The target is a lysozyme inhibitor LprI N-terminal domain-containing protein from Alphaproteobacteria.

Target sequence: MALAQPQQVLRDGGESAAMHNAAYDRGLAESYTSPETIGEMLQCSALWQRWSDILGSSQDSAFVANLREELSAARAGIRHRYWQRQARRDMLEDSDLSYFDKMHARAESWADSQAAGYATGADSKN

Starting binder: SKREKFEKALQEKKDRIKELQKLLKETGSEEEREEITEEIRQLVLEIFFMYGIRADGKVFEKKVEEDQ

Here is the predicted structure of the unmutated complex.
């Protein structure tokens, strides 16, 4: 018996990156909306923060290096901070910190669930 | 509207995933099972990035450049 099954004979980081880059393209083609509410902005912000964390913890340097620039950790950080600032600006205009805190907690919980789903679905044996 | 279009595309992908999960329970072919699993993974990733991209692409990229 070989040491590795054919499916495990090196899933090249480049192949994984290509799959993610293609998914980004398809997602982009079908995502012509902007966050419009504080909740949506915080949701977007929280998701990019988790993406940045996923890349920061990755031990597959070929994967990280072959991701398109839009998926880089640096870009994820910029998107995270941008949407956080927009949501905070709207909170200040409405003078409603209680609502902001509620939406922030929901977005963080939601993003944690998305990251857990990614880890289970994308990184599980298959 | 753009919002309706986004929600429709999102729902279609979720529905497709559910359909594929049912097919996976019914198929015995190893080759077909691998194809179904790969399509599910692709759809999961597409949904993941749809939530992250929820900005007008050109407008967002310009604003990102201005912030840095």
């Amino acid at each position: 018996m070989a040491l590795a099954q054919p499916q495990q004979v090196l899933r090249d980081g480049g192949e994984s990156a290509a799959m993610h880059n293609a998914a980004y393209d398809r997602g982009l083609a079908e995502s012509y909306t902007s966050p419009e509410t504080i909740g949506e902005m915080l949701q977007c912000s929280a998701l990019w923060q988790r993406w940045s964390d996923i890349l920061g913890s990755s031990q597959d340097s070929a994967f990280v290096a072959n991701l398109r620039e839009e998926l880089s950790a640096a870009r994820a950080g910029i998107r995270h901070r941008y949407w956080q600032r927009q949501a905070r600006r709207d909170m200040l205009e409405d003078s409603d910190l209680s609502y902001f805190d509620k939406m922030h907690a929901r977005a963080e919980s939601w993003a944690d669930s998305q990251a857990a789903g990614y880890a289970t679905g994308a990184d599980s044996k298959n | 509207s753009k919002r309706e279009k986004f929600e429709k595309a999102l729902q279609e992908k979720k529905d497709r995933i559910k359909e594929l999960q049912k097919l996976l329970k019914e198929t015995g072919s190893e080759e077909e099972r691998e194809e179904i699993t790969e399509e599910i993974r692709q759809l999961v990733l597409e949904i993941f990035f749809m939530y992250g991209i929820r900005a007008d692409g050109k407008v967002f990229e310009k604003k990102v450049e201005e912030d840095q």

All structures and binding effects described here are computed predictions; none has been measured.

## Variant 1: R3K + F49N

R3K + F49N is expected to reduce affinity relative to the starting binder. Originally, binder Arg3 forms salt bridges with target Glu36 and Glu40, while Phe49, in the binder's second helix, sits against target Ala23, Tyr24, Trp51 and Leu71. The variant cannot be placed reliably. Polar asparagine probably suits that hydrophobic patch poorly, though Lys3 may contribute.

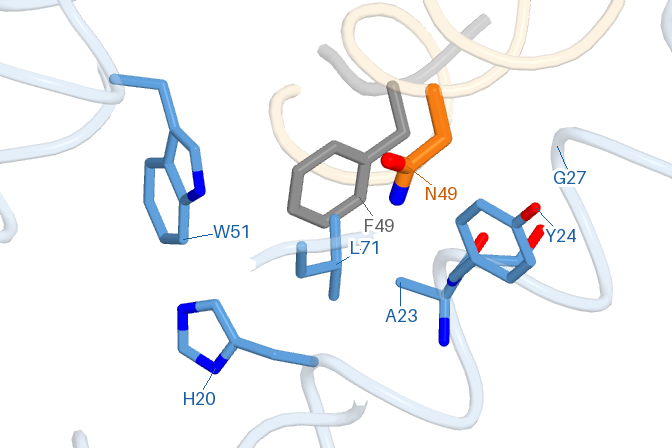
F49N near target Tyr24, Trp51 and Leu71, with the old side chain gray, the new one orange and target residues blue. These views use one predicted model apiece and draw its polar contacts as dashes; the discussion ignores those that don't recur across predictions.

## Variant 2: L45F

The calculation disfavors L45F. Binder Leu45, one helical turn from Phe49, fits among target Met19, His20, Ala23 and Tyr118. No dependable binding mode emerges with phenylalanine, whose rigid ring may be too bulky here.

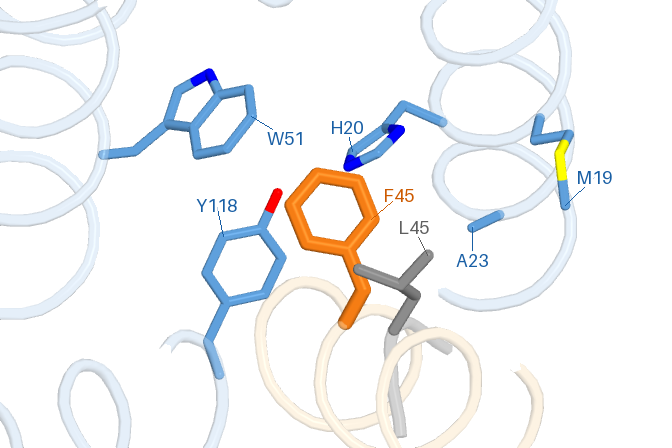
L45F among target Met19, His20, Ala23 and Tyr118.

## Variant 3: L45G + Y51F

L45G + Y51F is also expected to reduce affinity. Glycine removes the binder's Leu45 side chain and may loosen the helix, while binder Tyr51, which rests on target Trp110, loses its hydroxyl. The new geometry is uncertain, and the effects cannot be separated.

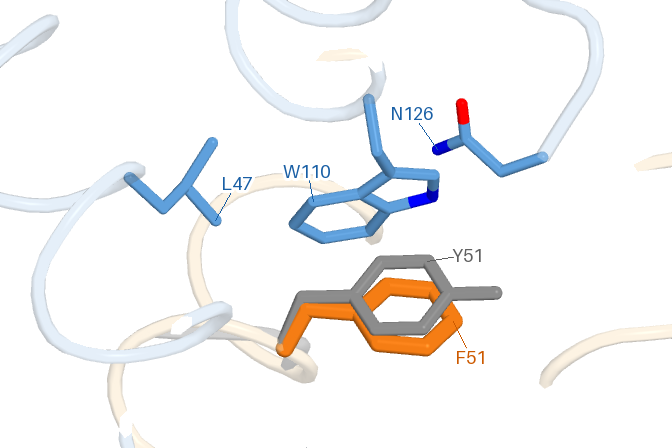
Y51F beside target Leu47 and Trp110.

## Variant 4: E46W + I53S

E46W + I53S is disfavored by the calculation. Binder Glu46 contacts target Ala23 and pairs with Arg26, whereas tryptophan only grazes Glu30. Binder Ile53 covers target Tyr24, Gly27, Leu28 and Ser31, a surface serine hardly reaches here. The salt bridge from binder Lys13 to target Glu30 also disappears.

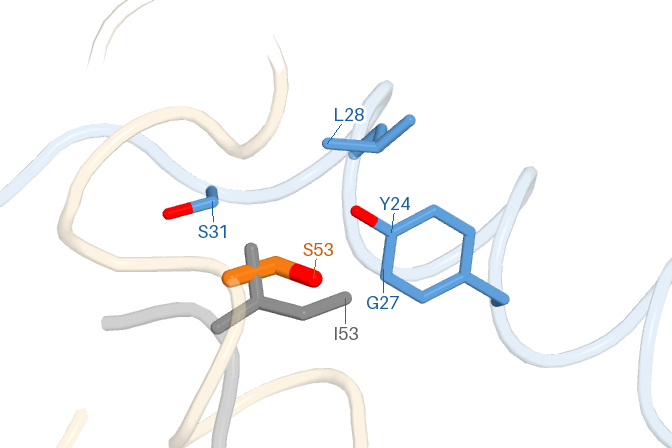
I53S near target Tyr24, Gly27, Leu28 and Ser31.

## Variant 5: F49D + E61Y

A large reduction in affinity is expected from F49D + E61Y. The pair puts a charge in place of the binder's Phe49 ring and removes Glu61, which bridges to target Arg75 and Arg79. No reliable complex results; burying aspartate among hydrophobic residues would probably be costly.

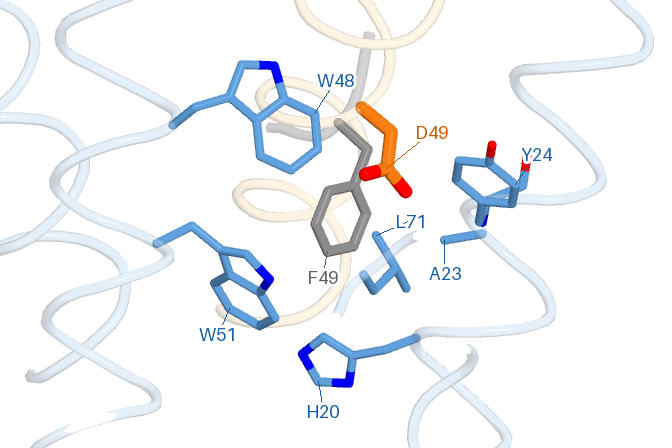
F49D among target Tyr24, Trp48, Trp51 and Leu71.

## Variant 6: Q68L

Q68L leaves predicted affinity essentially unchanged and is not kept. Neither side chain makes a lasting target contact from the binder's C-terminus.

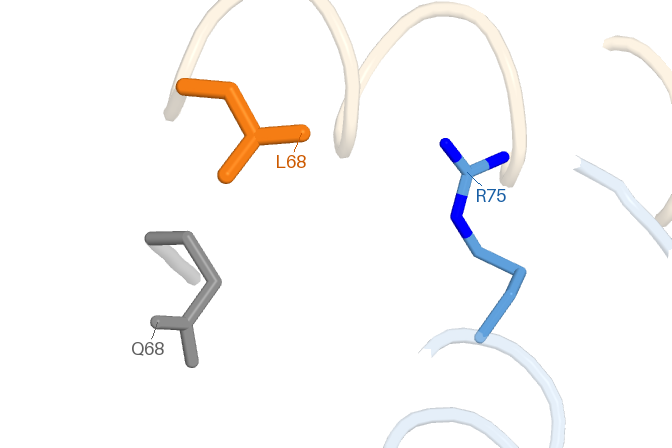
Q68L and target Arg75, with the old binder overlaid on the new pose.

## Variant 7: F48I + G52I

The calculation is indifferent to F48I + G52I, so the pair is dropped. Binder Phe48 touches target Leu47, Trp51, Gln114 and Tyr118; isoleucine retains only Tyr118. Binder Ile52 keeps glycine's backbone hydrogen bond to target Trp48 and adds packing against Leu47 and Trp48, possibly offsetting the loss.

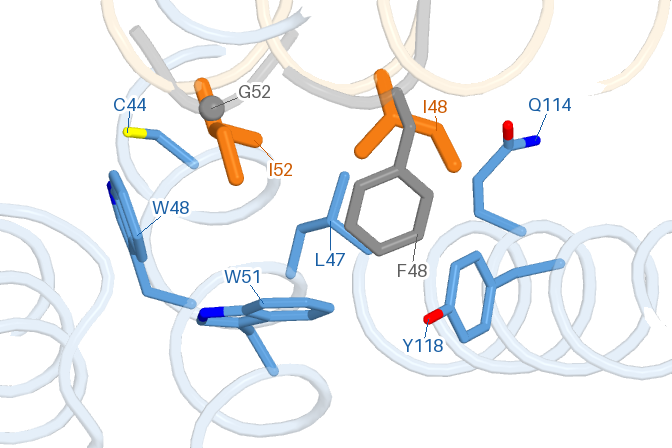
F48I + G52I near target Leu47, Trp48, Trp51 and Tyr118.

## Variant 8: R41A + L45E

R41A + L45E is strongly disfavored by the calculation and yields no trustworthy placement. Binder Arg41 only skims target Gly121, Ala122 and Lys125, so putting a charge at the well-packed binder position 45 is the likelier, though unproven, cause.

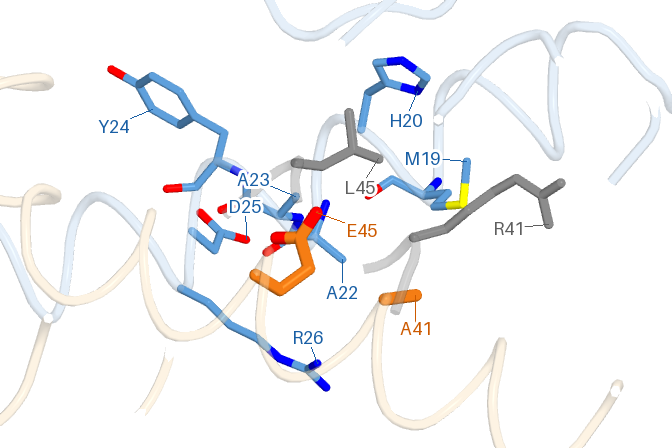
R41A + L45E overlaid on the earlier pose, near target Met19, His20 and Ala23.

## Variant 9: R41I + V64I

Little change in affinity is expected from R41I + V64I, which is set aside. Glancing contacts become closer ones, binder Ile41 against target Met19 and Ala122 and binder Ile64 against target Arg75, without evident benefit.

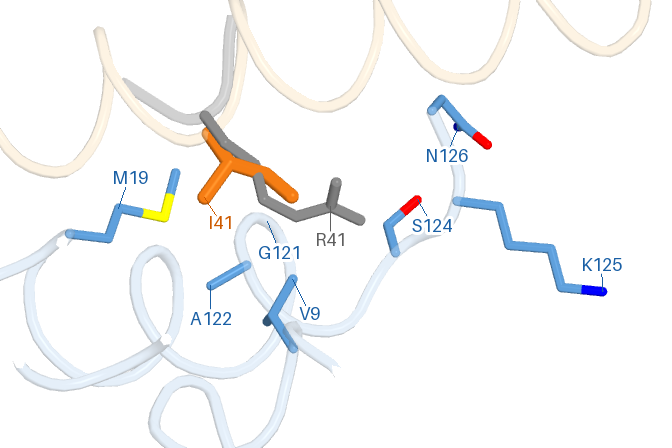
R41I near target Met19, Gly121 and Ala122.

## Variant 10: K2R

K2R is neutral in the calculation, and the starting binder remains the current lead. Either long, positive side chain reaches from the binder's first helix to lie against target Tyr32.

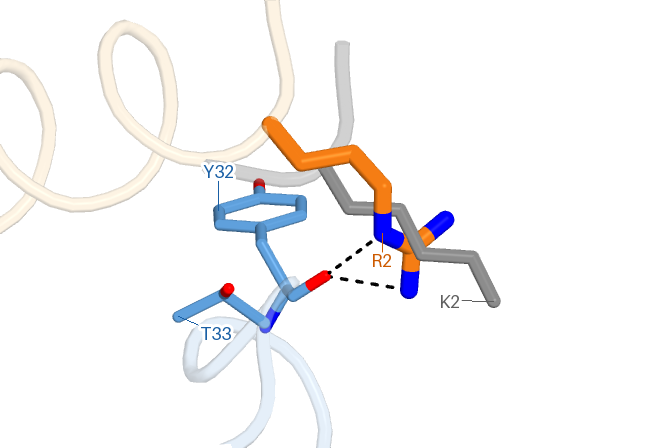
K2R beside target Tyr32 and Thr33.

## Variant 11: I53S

I53S alone is expected to enhance affinity greatly and becomes the current lead. Serine retains only target Leu28 among isoleucine's partners, but binder Phe49 now reaches target Trp48, and binder Arg54 meets target Thr33. A smaller residue may let its neighbors settle more closely. In hindsight, E46W probably caused the setback in variant 4.

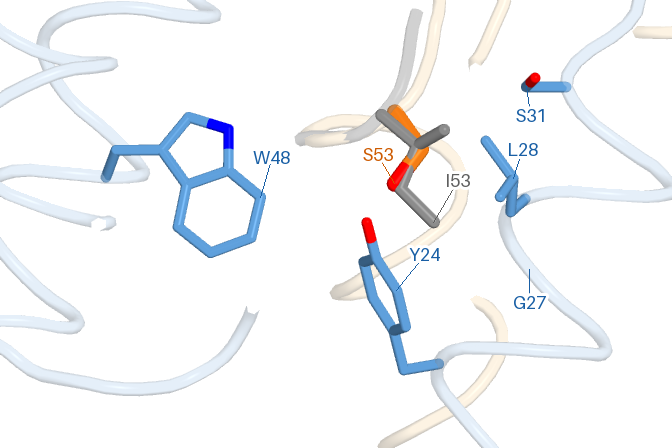
I53S near target Tyr24, Leu28 and Trp48.

## Variant 12: A9T + A55G

The calculation favors A9T + A55G, and both join the current lead. Binder Thr9 rests against target Glu30, which alanine only brushed. In the binder's loop, Gly55 gives up alanine's backbone hydrogen bond with target Thr33 and packing against Ser34. Nearby, binder Asp56, Lys58 and Val59 gain contacts with target Tyr24, Ser34 and Arg79, respectively. Glycine's flexibility may permit this adjustment, but neither substitution is tested alone.

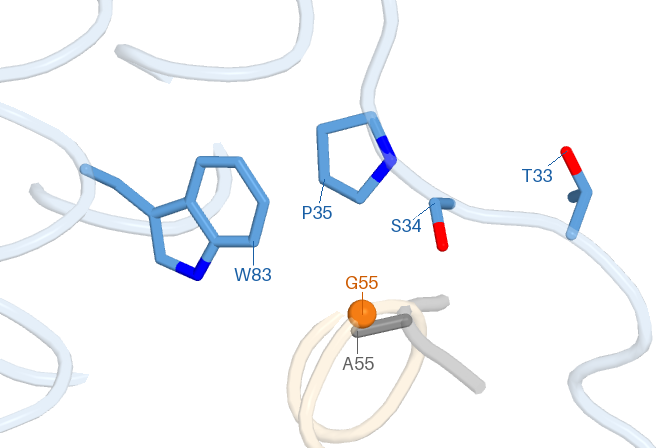
A55G near target Thr33, Ser34, Pro35 and Trp83.

## Variant 13: F49L

F49L is expected to reduce affinity sharply. Leucine keeps target Tyr24 and Trp48 and adds Gly27, but loses Ala23, Trp51 and Leu71. Hydrophobicity alone appears insufficient: this pocket seems to need the reach and flat face of the aromatic ring.

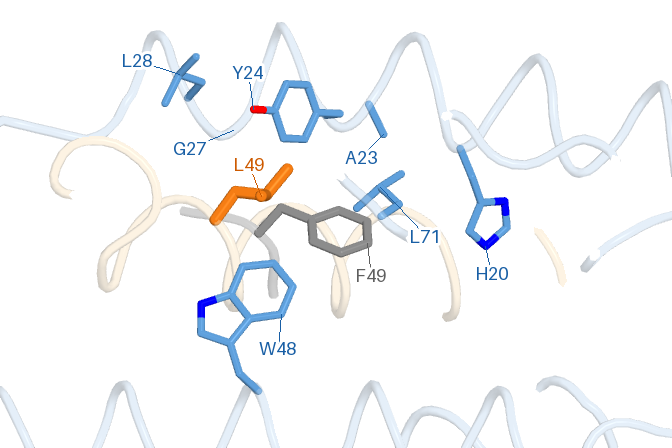
F49L among target Ala23, Tyr24, Trp48 and Leu71.

## Variant 14: K58Q

Predicted affinity holds steady with K58Q, which is not adopted. Binder Lys58 leans on target Ser34; glutamine hydrogen-bonds to it and touches Tyr82, apparently an even exchange.

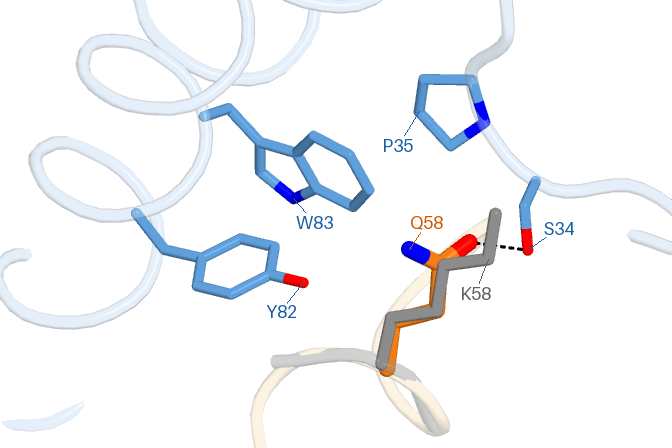
K58Q near target Ser34 and Tyr82.

## Variant 15: E46Q + D67E

E46Q + D67E makes no appreciable difference to the calculation and is left out. Binder Gln46 still lies against target Ala23 and Arg26, and removing its charge near target Glu30 brings no apparent gain. Binder position 67 has no stable contact either way.

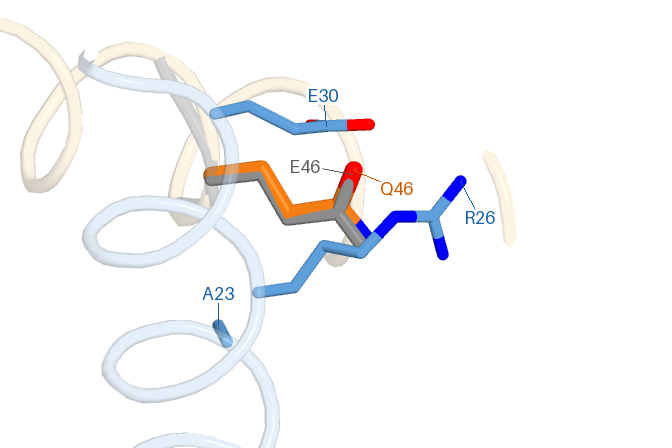
E46Q beside target Ala23, Arg26 and Glu30.

## Variant 16: Y51N + E65L

Y51N + E65L is expected to enhance affinity, and both substitutions enter the current lead. Binder Asn51 keeps tyrosine's contact with target Trp110, and binder position 65, previously free, now grazes target Ile78. Binder Gly55 recovers the backbone hydrogen bond with target Thr33, while binder Asp56 loses its bond to target Tyr24. These shifts do not reveal which substitution helps.

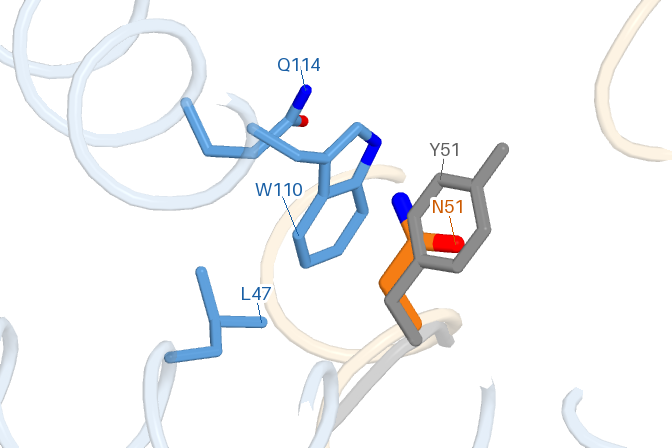
Y51N near target Leu47, Trp110 and Gln114.

## Variant 17: V59W

V59W is disfavored by the calculation. Val59, in the binder's third helix, nestles among target Ile78, Arg79, Tyr82 and Trp83. Tryptophan, probably too large, holds none of these contacts, and binder Phe60 also loses target Arg75 and Ile78.

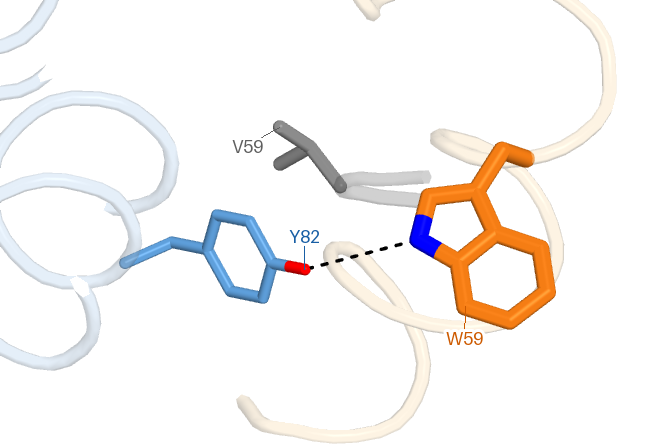
V59W and target Tyr82, with the old binder overlaid on the new pose.

## Variant 18: K14Q + G52A

Reduced affinity is expected for K14Q + G52A. Glutamine loses the salt bridge from binder Lys14 to target Asp123. Binder Ala52 keeps the backbone bond to target Trp48 and adds packing against Leu47 and Trp48. The lost charge pair is a plausible cause, although alanine may also shift the fit.

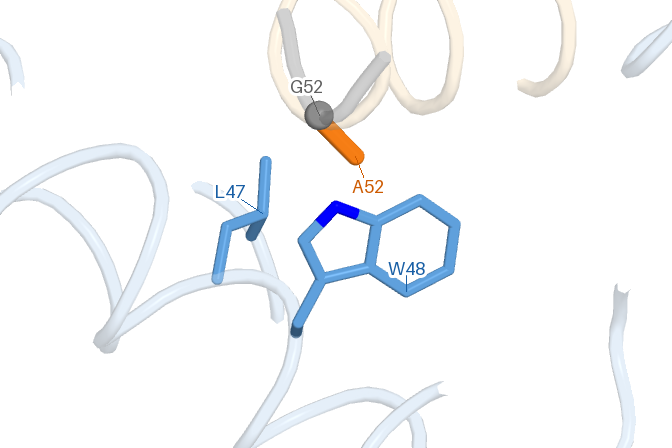
G52A beside target Leu47 and Trp48.

## The final design

The best design carries A9T + Y51N + I53S + A55G + E65L. The calculation strongly favors it over the start, and its interface is modelled with confidence.

Final binder: SKREKFEKTLQEKKDRIKELQKLLKETGSEEEREEITEEIRQLVLEIFFMNGSRGDGKVFEKKVLEDQ

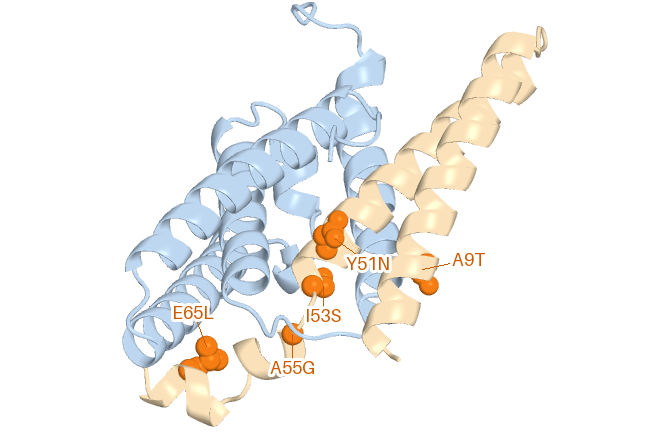
The final complex, with the target pale blue, the binder pale orange and side chains that differ from the start as orange spheres.

## What the predictions favor

The predictions favor a hydrophobic face on the binder's second helix: Leu45 against target Met19, His20, Ala23 and Tyr118, and Phe49 among target Tyr24, Trp48, Trp51 and Leu71. Every variant altering either is disfavored, most strongly those carrying an acidic residue there or leucine at 49. Binder Phe48 extends this face, though isoleucine is tolerated alongside Ile52.

Where that helix ends, small binder residues are preferred: serine at 53 most clearly, and glycine at 55 when paired with Thr9. Binder position 51 need not be aromatic, at least with Leu65 present. Compact Val59 suits the target patch around Tyr82 and Trp83, and binder Arg3, Lys13 and Lys14 supply positive partners for target Glu36, Glu40, Glu30 and Asp123, although their separate contributions are untested.

The predictions argue against extra bulk at binder positions 45 and 59, and probably 46. On this target, added contacts often bring no computed gain, while trimming one side chain brings the largest.